Scientist: The target is the co-chaperone DjlA N-terminal domain-containing protein from a Deltaproteobacteria bacterium.

Target sequence: MNPTKGGDRGEAERVIALMVLAAWADGRVEGSEAFAIQRLVSANPLLAHLRPISAIADETRERLREKGMDACLAEACAALPDRTYRELAFQCCAKVMGADRVFPVEEESVLRKLQGLLGLESGDAERLLVLATR

Starting minibinder: DRFDADDVADLFAIFDGLEELGEEDRDFLSEEPGENGDLDAFERSIEAYFAANATPETRPIRRRVRRTFRRIRRRRARRR

The predicted pose of the binder on its target:
Amino acid sequence: MNPTKGGDRGEAERVIALMVLAAWADGRVEGSEAFAIQRLVSANPLLAHLRPISAIADETRERLREKGMDACLAEACAALPDRTYRELAFQCCAKVMGADRVFPVEEESVLRKLQGLLGLESGDAERLLVLATR
Amino acid sequence: DRFDADDVADLFAIFDGLEELGEEDRDFLSEEPGENGDLDAFERSIEAYFAANATPETRPIRRRVRRTFRRIRRRRARRR
Repeated sequence: MNPTKGGDRGEAERVIALMVLAAWADGRVEGSEAFAIQRLVSANPLLAHLRPISAIADETRERLREKGMDACLAEACAALPDRTYRELAFQCCAKVMGADRVFPVEEESVLRKLQGLLGLESGDAERLLVLATR
Repeated sequence: DRFDADDVADLFAIFDGLEELGEEDRDFLSEEPGENGDLDAFERSIEAYFAANATPETRPIRRRVRRTFRRIRRRRARRR
């Protein structure tokens, strides 16, 4: 029924939710950010998902409206125990935020929050950011 | 161009519909269609794909995707 090997489908879904949150970092979404999310999910088997991306995105948007950005980020990051998924989350969010080649102050602030919430040391975060902007 | 929340939801619904295609047909989702990320270029790429791949299997997906694109465009036109 679900033939894809997904180390943890729950963690994949949480990474996808984080990418959606990253796209709304400044209260608006550019088309390039939405396209980046689709490309990242399609290209990475670790992001295999049980629910359609649209359902994940709708739920994420509703939670964002209810709880605010900081609470949503903290909740999703706390539910990412696997280091591989924590690193993937940071890299993917950085790619989404950089898709329009502009990093407004709000988006840079979100990446700093993610680094702390994901427990990433500065060296690892720097490495992942370099990979995301390549 | 900016998308509001309903536009983004519909865009992801289009992506979901395209994921129902066969693995080879989904390869264009992994490429950077139009290398521009704008809605018009994306729609043109999708229509070109469906024109070249018109089969009984792709026809219902094409109809759903086109309907969703029309909804996005109508919503954006009302906001201008």

Every structure and binding outcome here comes from computation rather than measurement.

What does F3L+D16I do in the first round?

Colleague: It is expected to hurt badly. The binder's Phe3 lay against target Gly31, with a backbone hydrogen bond to Val29. Binder Asp16, in helix 1, rested against target Pro52 and Ser54, hydrogen bonding to Ser54 and the backbone of Ile53 and Ser54. The variant cannot be placed reliably. Isoleucine's side chain cannot accept those bonds, a plausible cause, though either mutation could contribute.

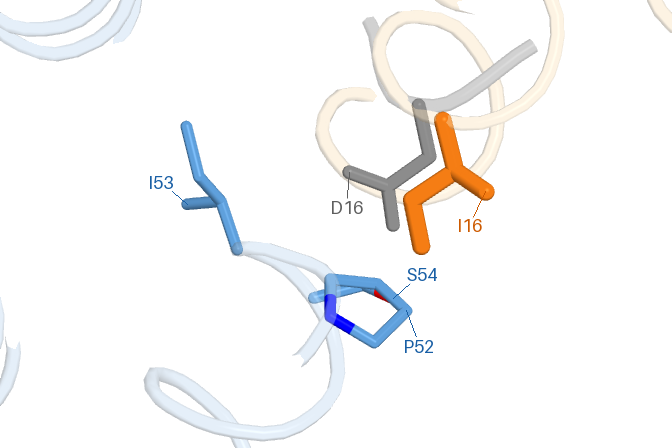
D16I, laid onto the earlier design's pose, with the old side chain gray, the new one orange, and target Pro52, Ile53 and Ser54 blue. Dashes in these pictures mark polar contacts in a single prediction; only those that persist from model to model count as bonds in the text.

Scientist: What about A13R+S30F?

Colleague: This pair is expected to help, and it becomes the running best. Binder Ala13 only grazed target Ser54, whereas arginine reaches Asp58 to form a salt bridge. In binder helix 2, Ser30 skimmed target Arg39 and Ser42, while phenylalanine settles against Gln38 and Ser42. Both larger side chains seem to close gaps, so the credit cannot be divided.

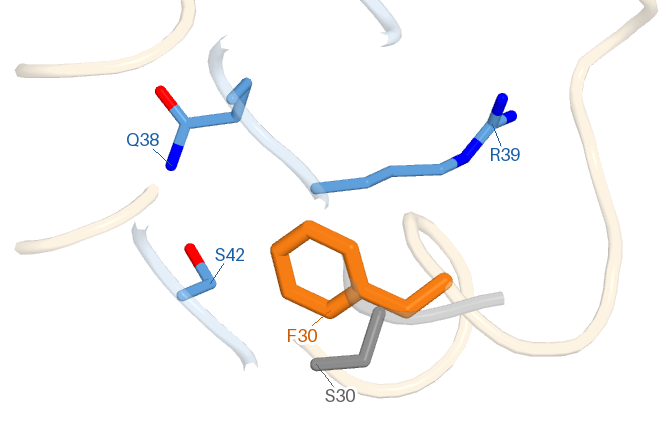
S30F beside target Gln38, Arg39 and Ser42.

Scientist: From there, how does F30M+F42Q fare?

Colleague: It is expected to hurt. Methionine at binder position 30 leans on target Arg39 instead of Gln38 and Ser42. Glutamine at binder position 42, in helix 3, still meets target Phe35, but offers a polar amide in place of a ring. Flat aromatic faces may suit these spots better.

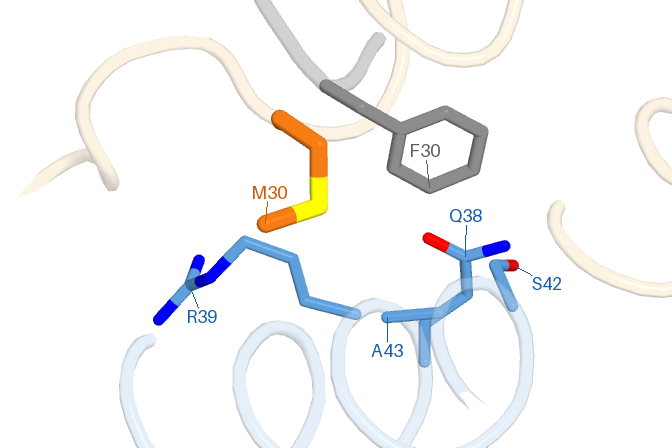
F30M with target Gln38, Arg39, Ser42 and Ala43.

Scientist: And A5V+V8I+N36R+F42D?

Colleague: Together they are expected to hurt a great deal. Binder position 5 keeps target Trp24 and Arg61, and position 8 keeps target Val29. The binder's Arg36 and Phe30 newly reach target Phe35, which binder Asp42 still touches. Contacts alone don't explain the drop, though putting charges against that nonpolar ring could be costly.

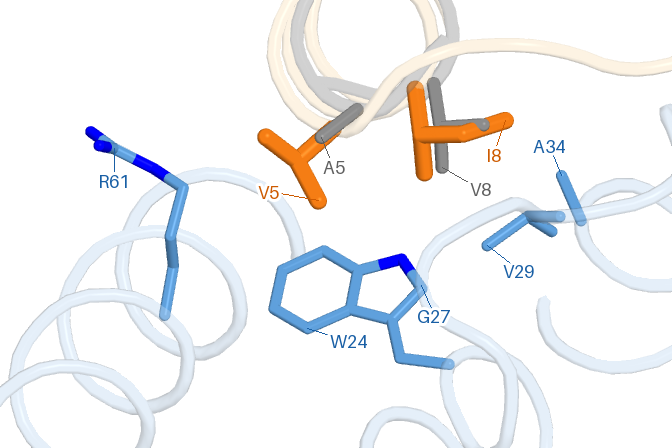
A5V+V8I among target Trp24, Gly27, Val29, Ala34 and Arg61.

Scientist: What happens with N36M+F42L?

Colleague: That is also expected to hurt severely. Asn36, in a binder loop, had no lasting partner, and methionine reaches target Ser32 and Phe35. Binder Leu42 stays against that same phenylalanine. Perhaps leucine cannot replace a ring-to-ring fit, or methionine disturbs the loop.

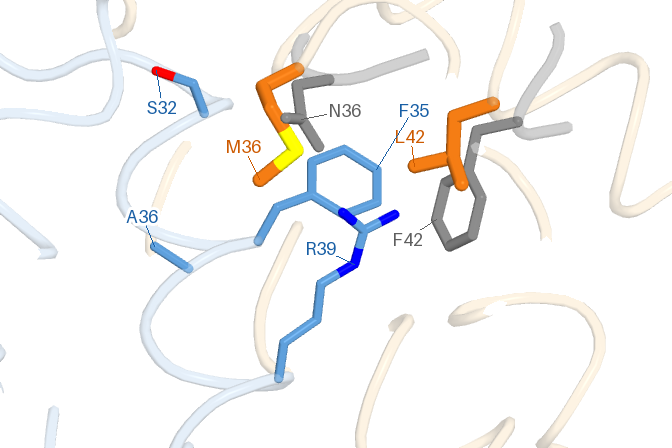
N36M+F42L near target Ser32, Phe35, Ala36 and Arg39.

Scientist: How about V8M+F15N+E19N+N36F?

Colleague: Those are expected to hurt heavily. Binder Val8 had touched target Val29, binder Phe15 covered target Ala34, Phe35 and Gln38, and binder Glu19 hydrogen bonded to that glutamine; binder Asn36 was unengaged. No dependable complex emerges, so blaming the loss of Phe15's broad nonpolar surface is only an inference.

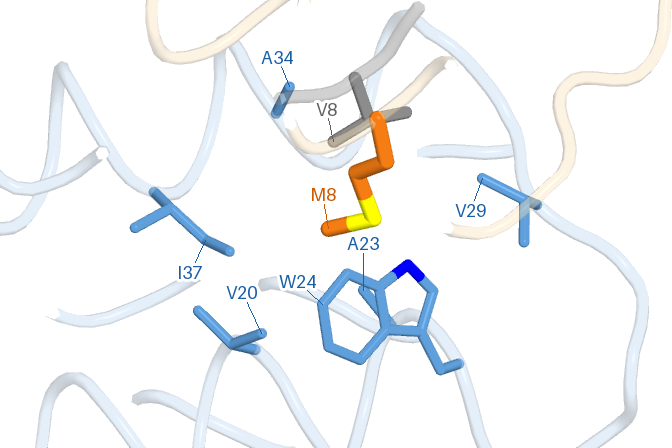
V8M amid target Val20, Ala23, Trp24, Val29, Ala34 and Ile37.

Scientist: What comes of F3L+R13L+D16L+F30S?

Colleague: The set is expected to hurt greatly. It removes the binder rings lying against target Gly31, Gln38 and Ser42, the arginine paired with target Asp58, and the aspartate bonded to target Ile53 and Ser54. The variant's position is too uncertain to describe new contacts or single out a mutation.

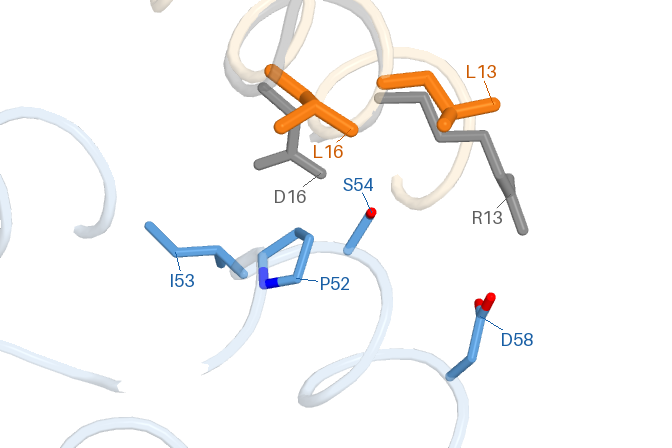
D16L+R13L with target Pro52, Ile53, Ser54 and Asp58.

Scientist: And the round with A5R+N36D?

Colleague: It is expected to hurt. Like alanine, binder Arg5 touches target Trp24 and Arg61, and it adds a backbone hydrogen bond with the latter. Binder position 36 remains unengaged, while binder Glu19 gains a bond to target Ser42. Placing a positive charge beside target Arg61 may outweigh those gains, although the loop mutation could matter too.

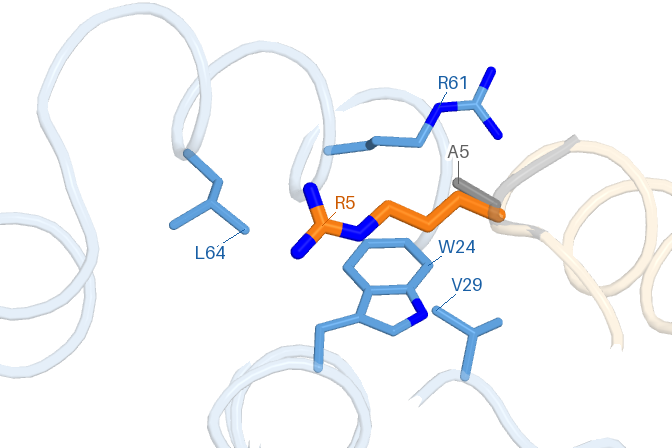
A5R beside target Trp24, Val29, Arg61 and Leu64.

Scientist: What does R2Y+E19L do?

Colleague: The pair is expected to hurt. Binder Arg2 lay against target Arg28 despite their like charges, and tyrosine hardly reaches it. Binder Leu19 cannot keep glutamate's hydrogen bond to target Gln38, and binder Phe30 loses that residue too. Any relief from repulsion seems insufficient to cover the losses.

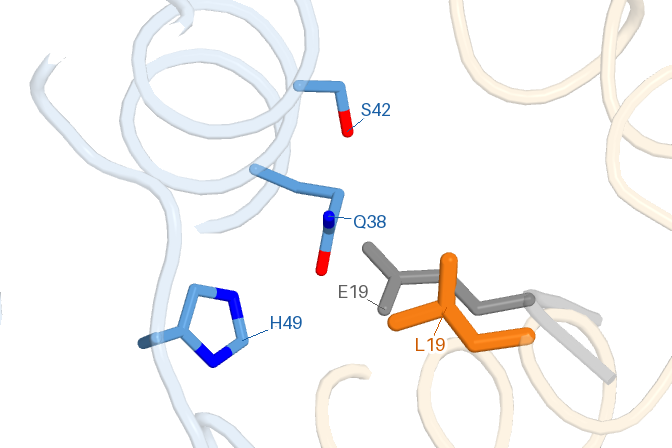
E19L near target Gln38, Ser42 and His49.

Scientist: How does R2Q+G37S compare with the running best?

Colleague: It too is expected to hurt. Binder Gln2 gives up arginine's contact with target Arg28, and binder loop position 37 finds no steady partner as glycine or serine. Arginine's long side chain may be worth keeping, though losing glycine's flexibility is another possible cost.

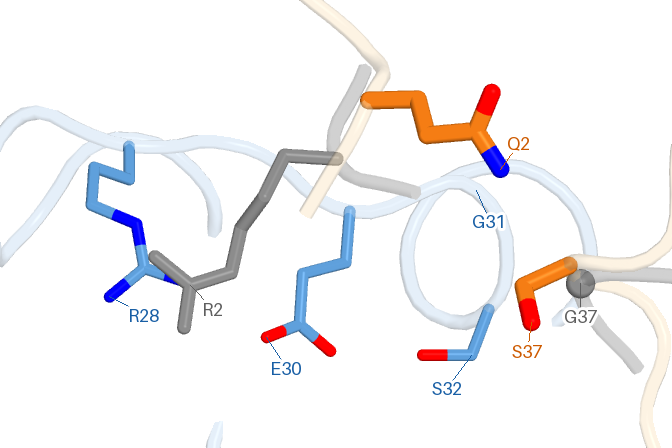
R2Q+G37S with target Arg28, Glu30, Gly31 and Ser32.

Scientist: What about F12L+D16G?

Colleague: These are expected to hurt sharply. Binder Phe12 nestled among target Ala34, Ile37, Ile53, Ser54 and Ala57, next to the hydrogen bonds from binder Asp16. The variant has no credible docked arrangement. Leucine may underfill that mostly nonpolar patch, while glycine removes the carboxylate and could loosen helix 1.

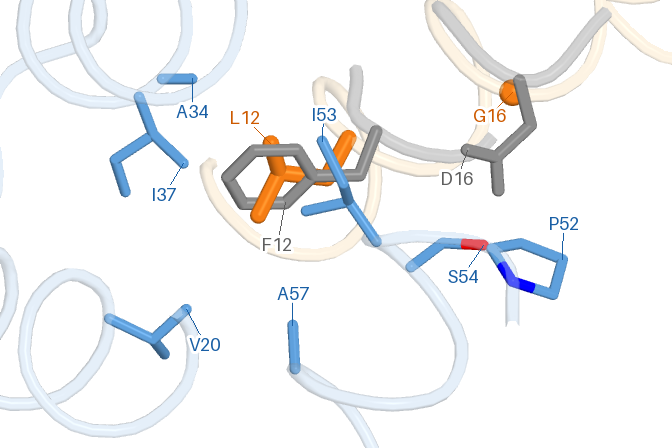
F12L+D16G among target Val20, Ala34, Ile37, Pro52, Ile53, Ser54 and Ala57.

Scientist: And D16A+T68L?

Colleague: Again, the mutations are expected to hurt badly. The binder cannot be positioned with confidence. Its Thr68, in helix 4, had no persistent target contact, so suspicion falls on losing Asp16's bonds to target Ile53 and Ser54. Alanine suits helices, which points toward the missing carboxylate, though T68L could affect the fold.

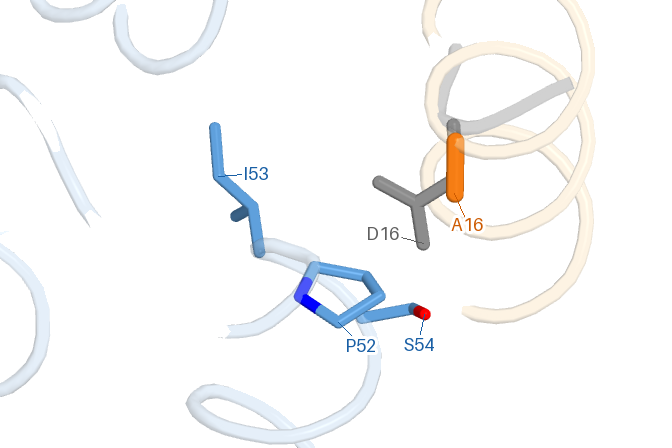
D16A beside target Pro52, Ile53 and Ser54.

Scientist: How does F3D+F42N turn out?

Colleague: It is expected to hurt. Binder Asp3 loses phenylalanine's contact with target Gly31, which binder Leu11 picks up, and binder Arg2 leaves target Arg28. Binder Asn42 still meets target Phe35. Both mutations trade a ring for a small polar group, probably giving a poorer fit.

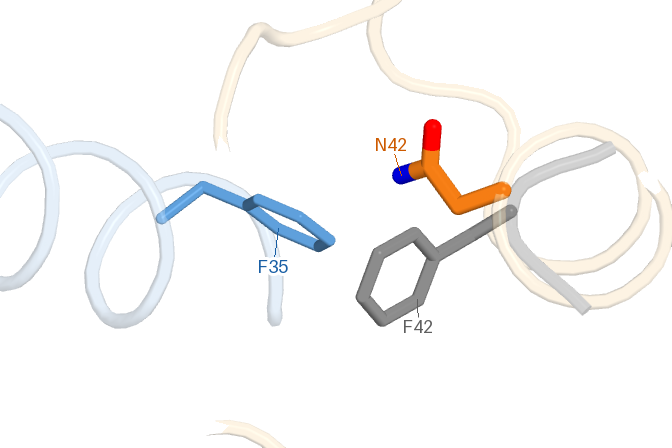
F42N next to target Phe35.

Scientist: What is the prediction for R13E+F15Y+L29F+F42L?

Colleague: That combination is expected to hurt a lot. With no trustworthy placement, only the old contacts offer clues. Binder Glu13 would face target Asp58 with a like charge, replacing a salt bridge. Binder Phe15 and Phe42, both against target Phe35, change together, while binder Leu29 had no regular partner. Several costs may add up.

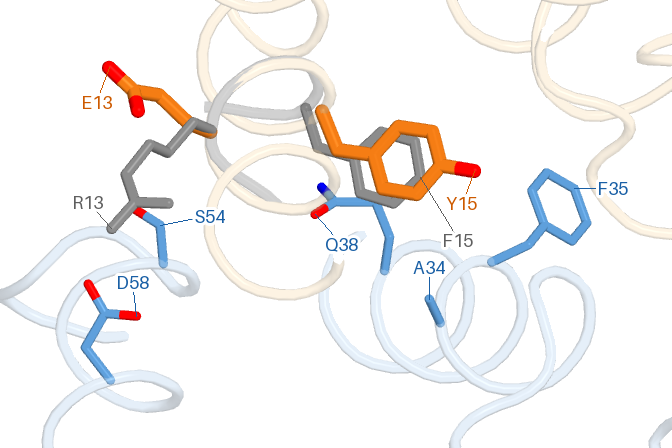
F15Y+R13E with target Ala34, Phe35, Gln38, Ser54 and Asp58.

Scientist: And F15M+F42L?

Colleague: It is expected to hurt greatly. Yet binder Met15 retains target Ala34, Phe35 and Gln38, binder Leu42 retains target Phe35, and binder Phe30 joins them there. The partners don't explain this result. My inference is that rigid aromatic shape matters here beyond simply being hydrophobic.

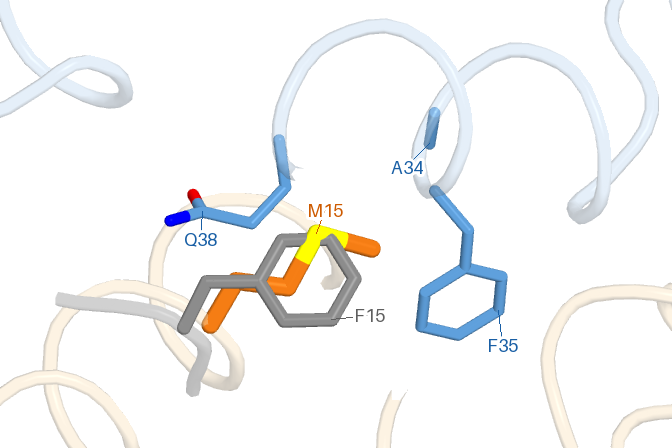
F15M against target Ala34, Phe35 and Gln38.

Scientist: What happens with D1Q+D4S+A9I+G37H?

Colleague: This set is expected to help, and all of it enters the running best. Binder Ala9 only brushed target Asp58 and Arg61; isoleucine sits against Ala57 and Asp58. Binder His37 reaches target Ser32, where glycine had no stable contact. Previously unengaged, binder positions 1 and 4 now skim the target loop around Val29. Binder Arg13 trades its salt bridge for contact with target Ser54, so that bridge appears dispensable. Better filling or less negative charge could explain the gain.

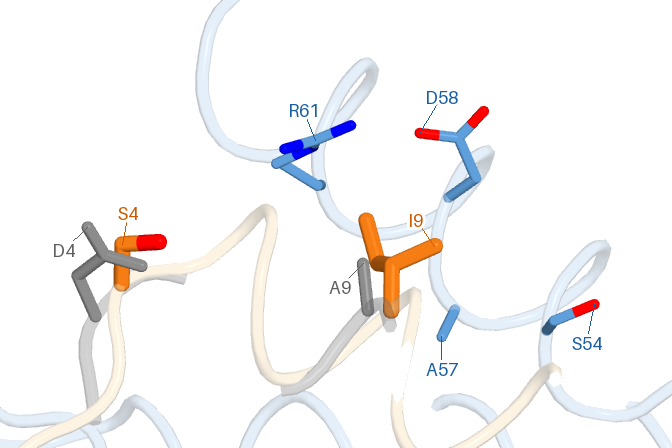
A9I+D4S with target Ser54, Ala57, Asp58 and Arg61.

Scientist: On that background, what does A5F+E19L do?

Colleague: It is expected to be roughly neutral, and the running best stands. Binder Ala5 made only glancing contacts, while phenylalanine spreads over target Val20, Trp24, Arg61 and Leu64. However, binder Leu19 drops the hydrogen bond to target Gln38, and binder Asp16 loses its bond to target Ile53. Gains and losses may cancel.

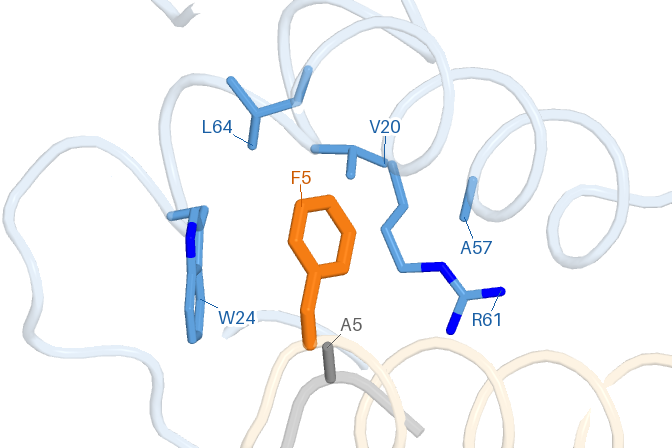
A5F among target Val20, Trp24, Ala57, Arg61 and Leu64.

Scientist: How about L11M+F12M?

Colleague: Those are expected to hurt severely. Binder position 11 goes from grazing target Ala34 to resting on Phe35. Binder Met12 keeps target Ile37, Ile53 and Ser54 and adds Gln38, but loses Ala34 and Ala57. Binder Glu19's hydrogen bond also disappears. A flexible chain may fill this patch less well than a ring.

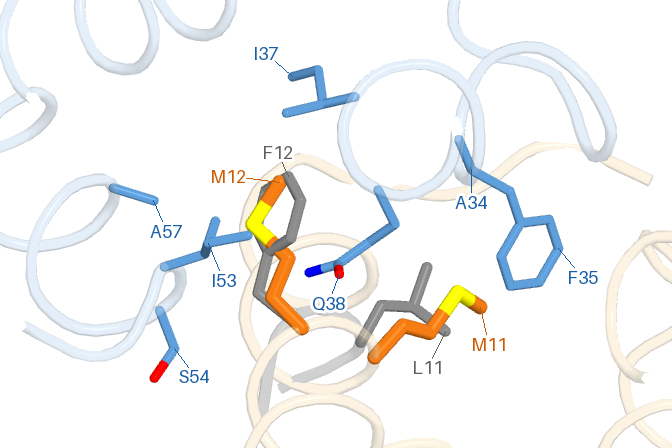
F12M+L11M near target Ala34, Phe35, Ile37, Gln38, Ile53, Ser54 and Ala57.

Scientist: And A5I+V8S?

Colleague: The pair is expected to help and becomes the running best. Binder Ile5 lies against target Trp24 and Arg61, which alanine scarcely reached. Binder Ser8 keeps valine's contact with target Val29 and replaces nonpolar contact with Trp24 by a hydrogen bond. Tryptophan offers both a broad face and a ring NH, so the mutations may complement each other. Nearby, binder Gln1 gains a backbone bond to target Gly31, and binder Arg2 gains a salt bridge to target Asp26 and contact with Glu30.

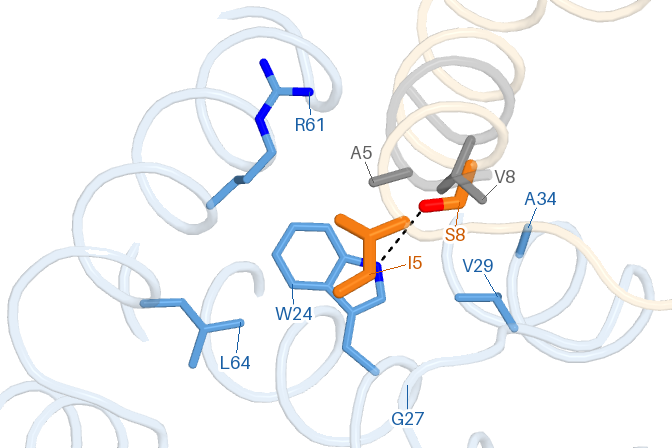
A5I+V8S with target Trp24, Gly27, Val29, Ala34, Arg61 and Leu64.

Scientist: Which design is best overall?

Colleague: That one, carrying D1Q+D4S+A5I+V8S+A9I+A13R+S30F+G37H. It is predicted to bind far better than the start, with a confidently modelled interface.

Final sequence: QRFSIDDSIDLFRIFDGLEELGEEDRDFLFEEPGENHDLDAFERSIEAYFAANATPETRPIRRRVRRTFRRIRRRRARRR

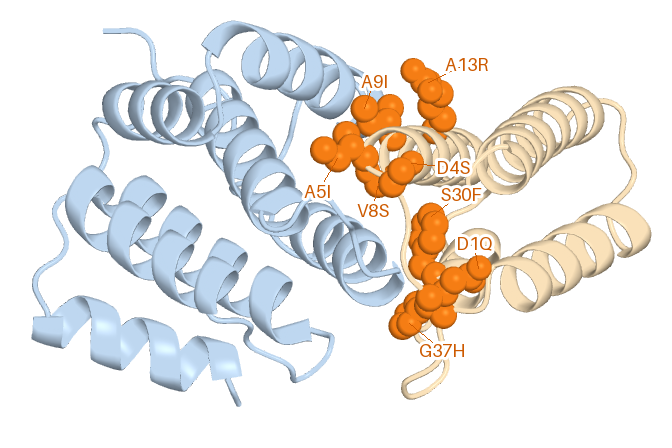
The whole final complex, with the target pale blue, the binder pale orange, and side chains that differ from the start as orange spheres.

Scientist: So what does this target want from a binder?

Colleague: The predictions favor a helix 1 with Phe12 in the nonpolar patch around target Ile37 and Ile53, and Asp16 accepting hydrogen bonds at target Ser54. They favor phenylalanines at binder positions 15 and 42 against target Phe35, with binder Phe30 and a hydrogen-bonding Glu19 at target Gln38.

Around target Trp24, they favor branched hydrophobic side chains at binder positions 5 and 9 and a small hydroxyl-bearing one at 8. In the final model, binder Arg2 pairs with target Asp26 and Glu30, binder Asp6 pairs with target Arg61, and binder His37 covers target Gly31, Ser32 and Phe35.

They disfavor removing the binder's Asp16 carboxylate or swapping its interface phenylalanines for aliphatic or polar side chains, even when the same neighbors stay in reach. Because every round combined mutations, each single-position preference remains an inference.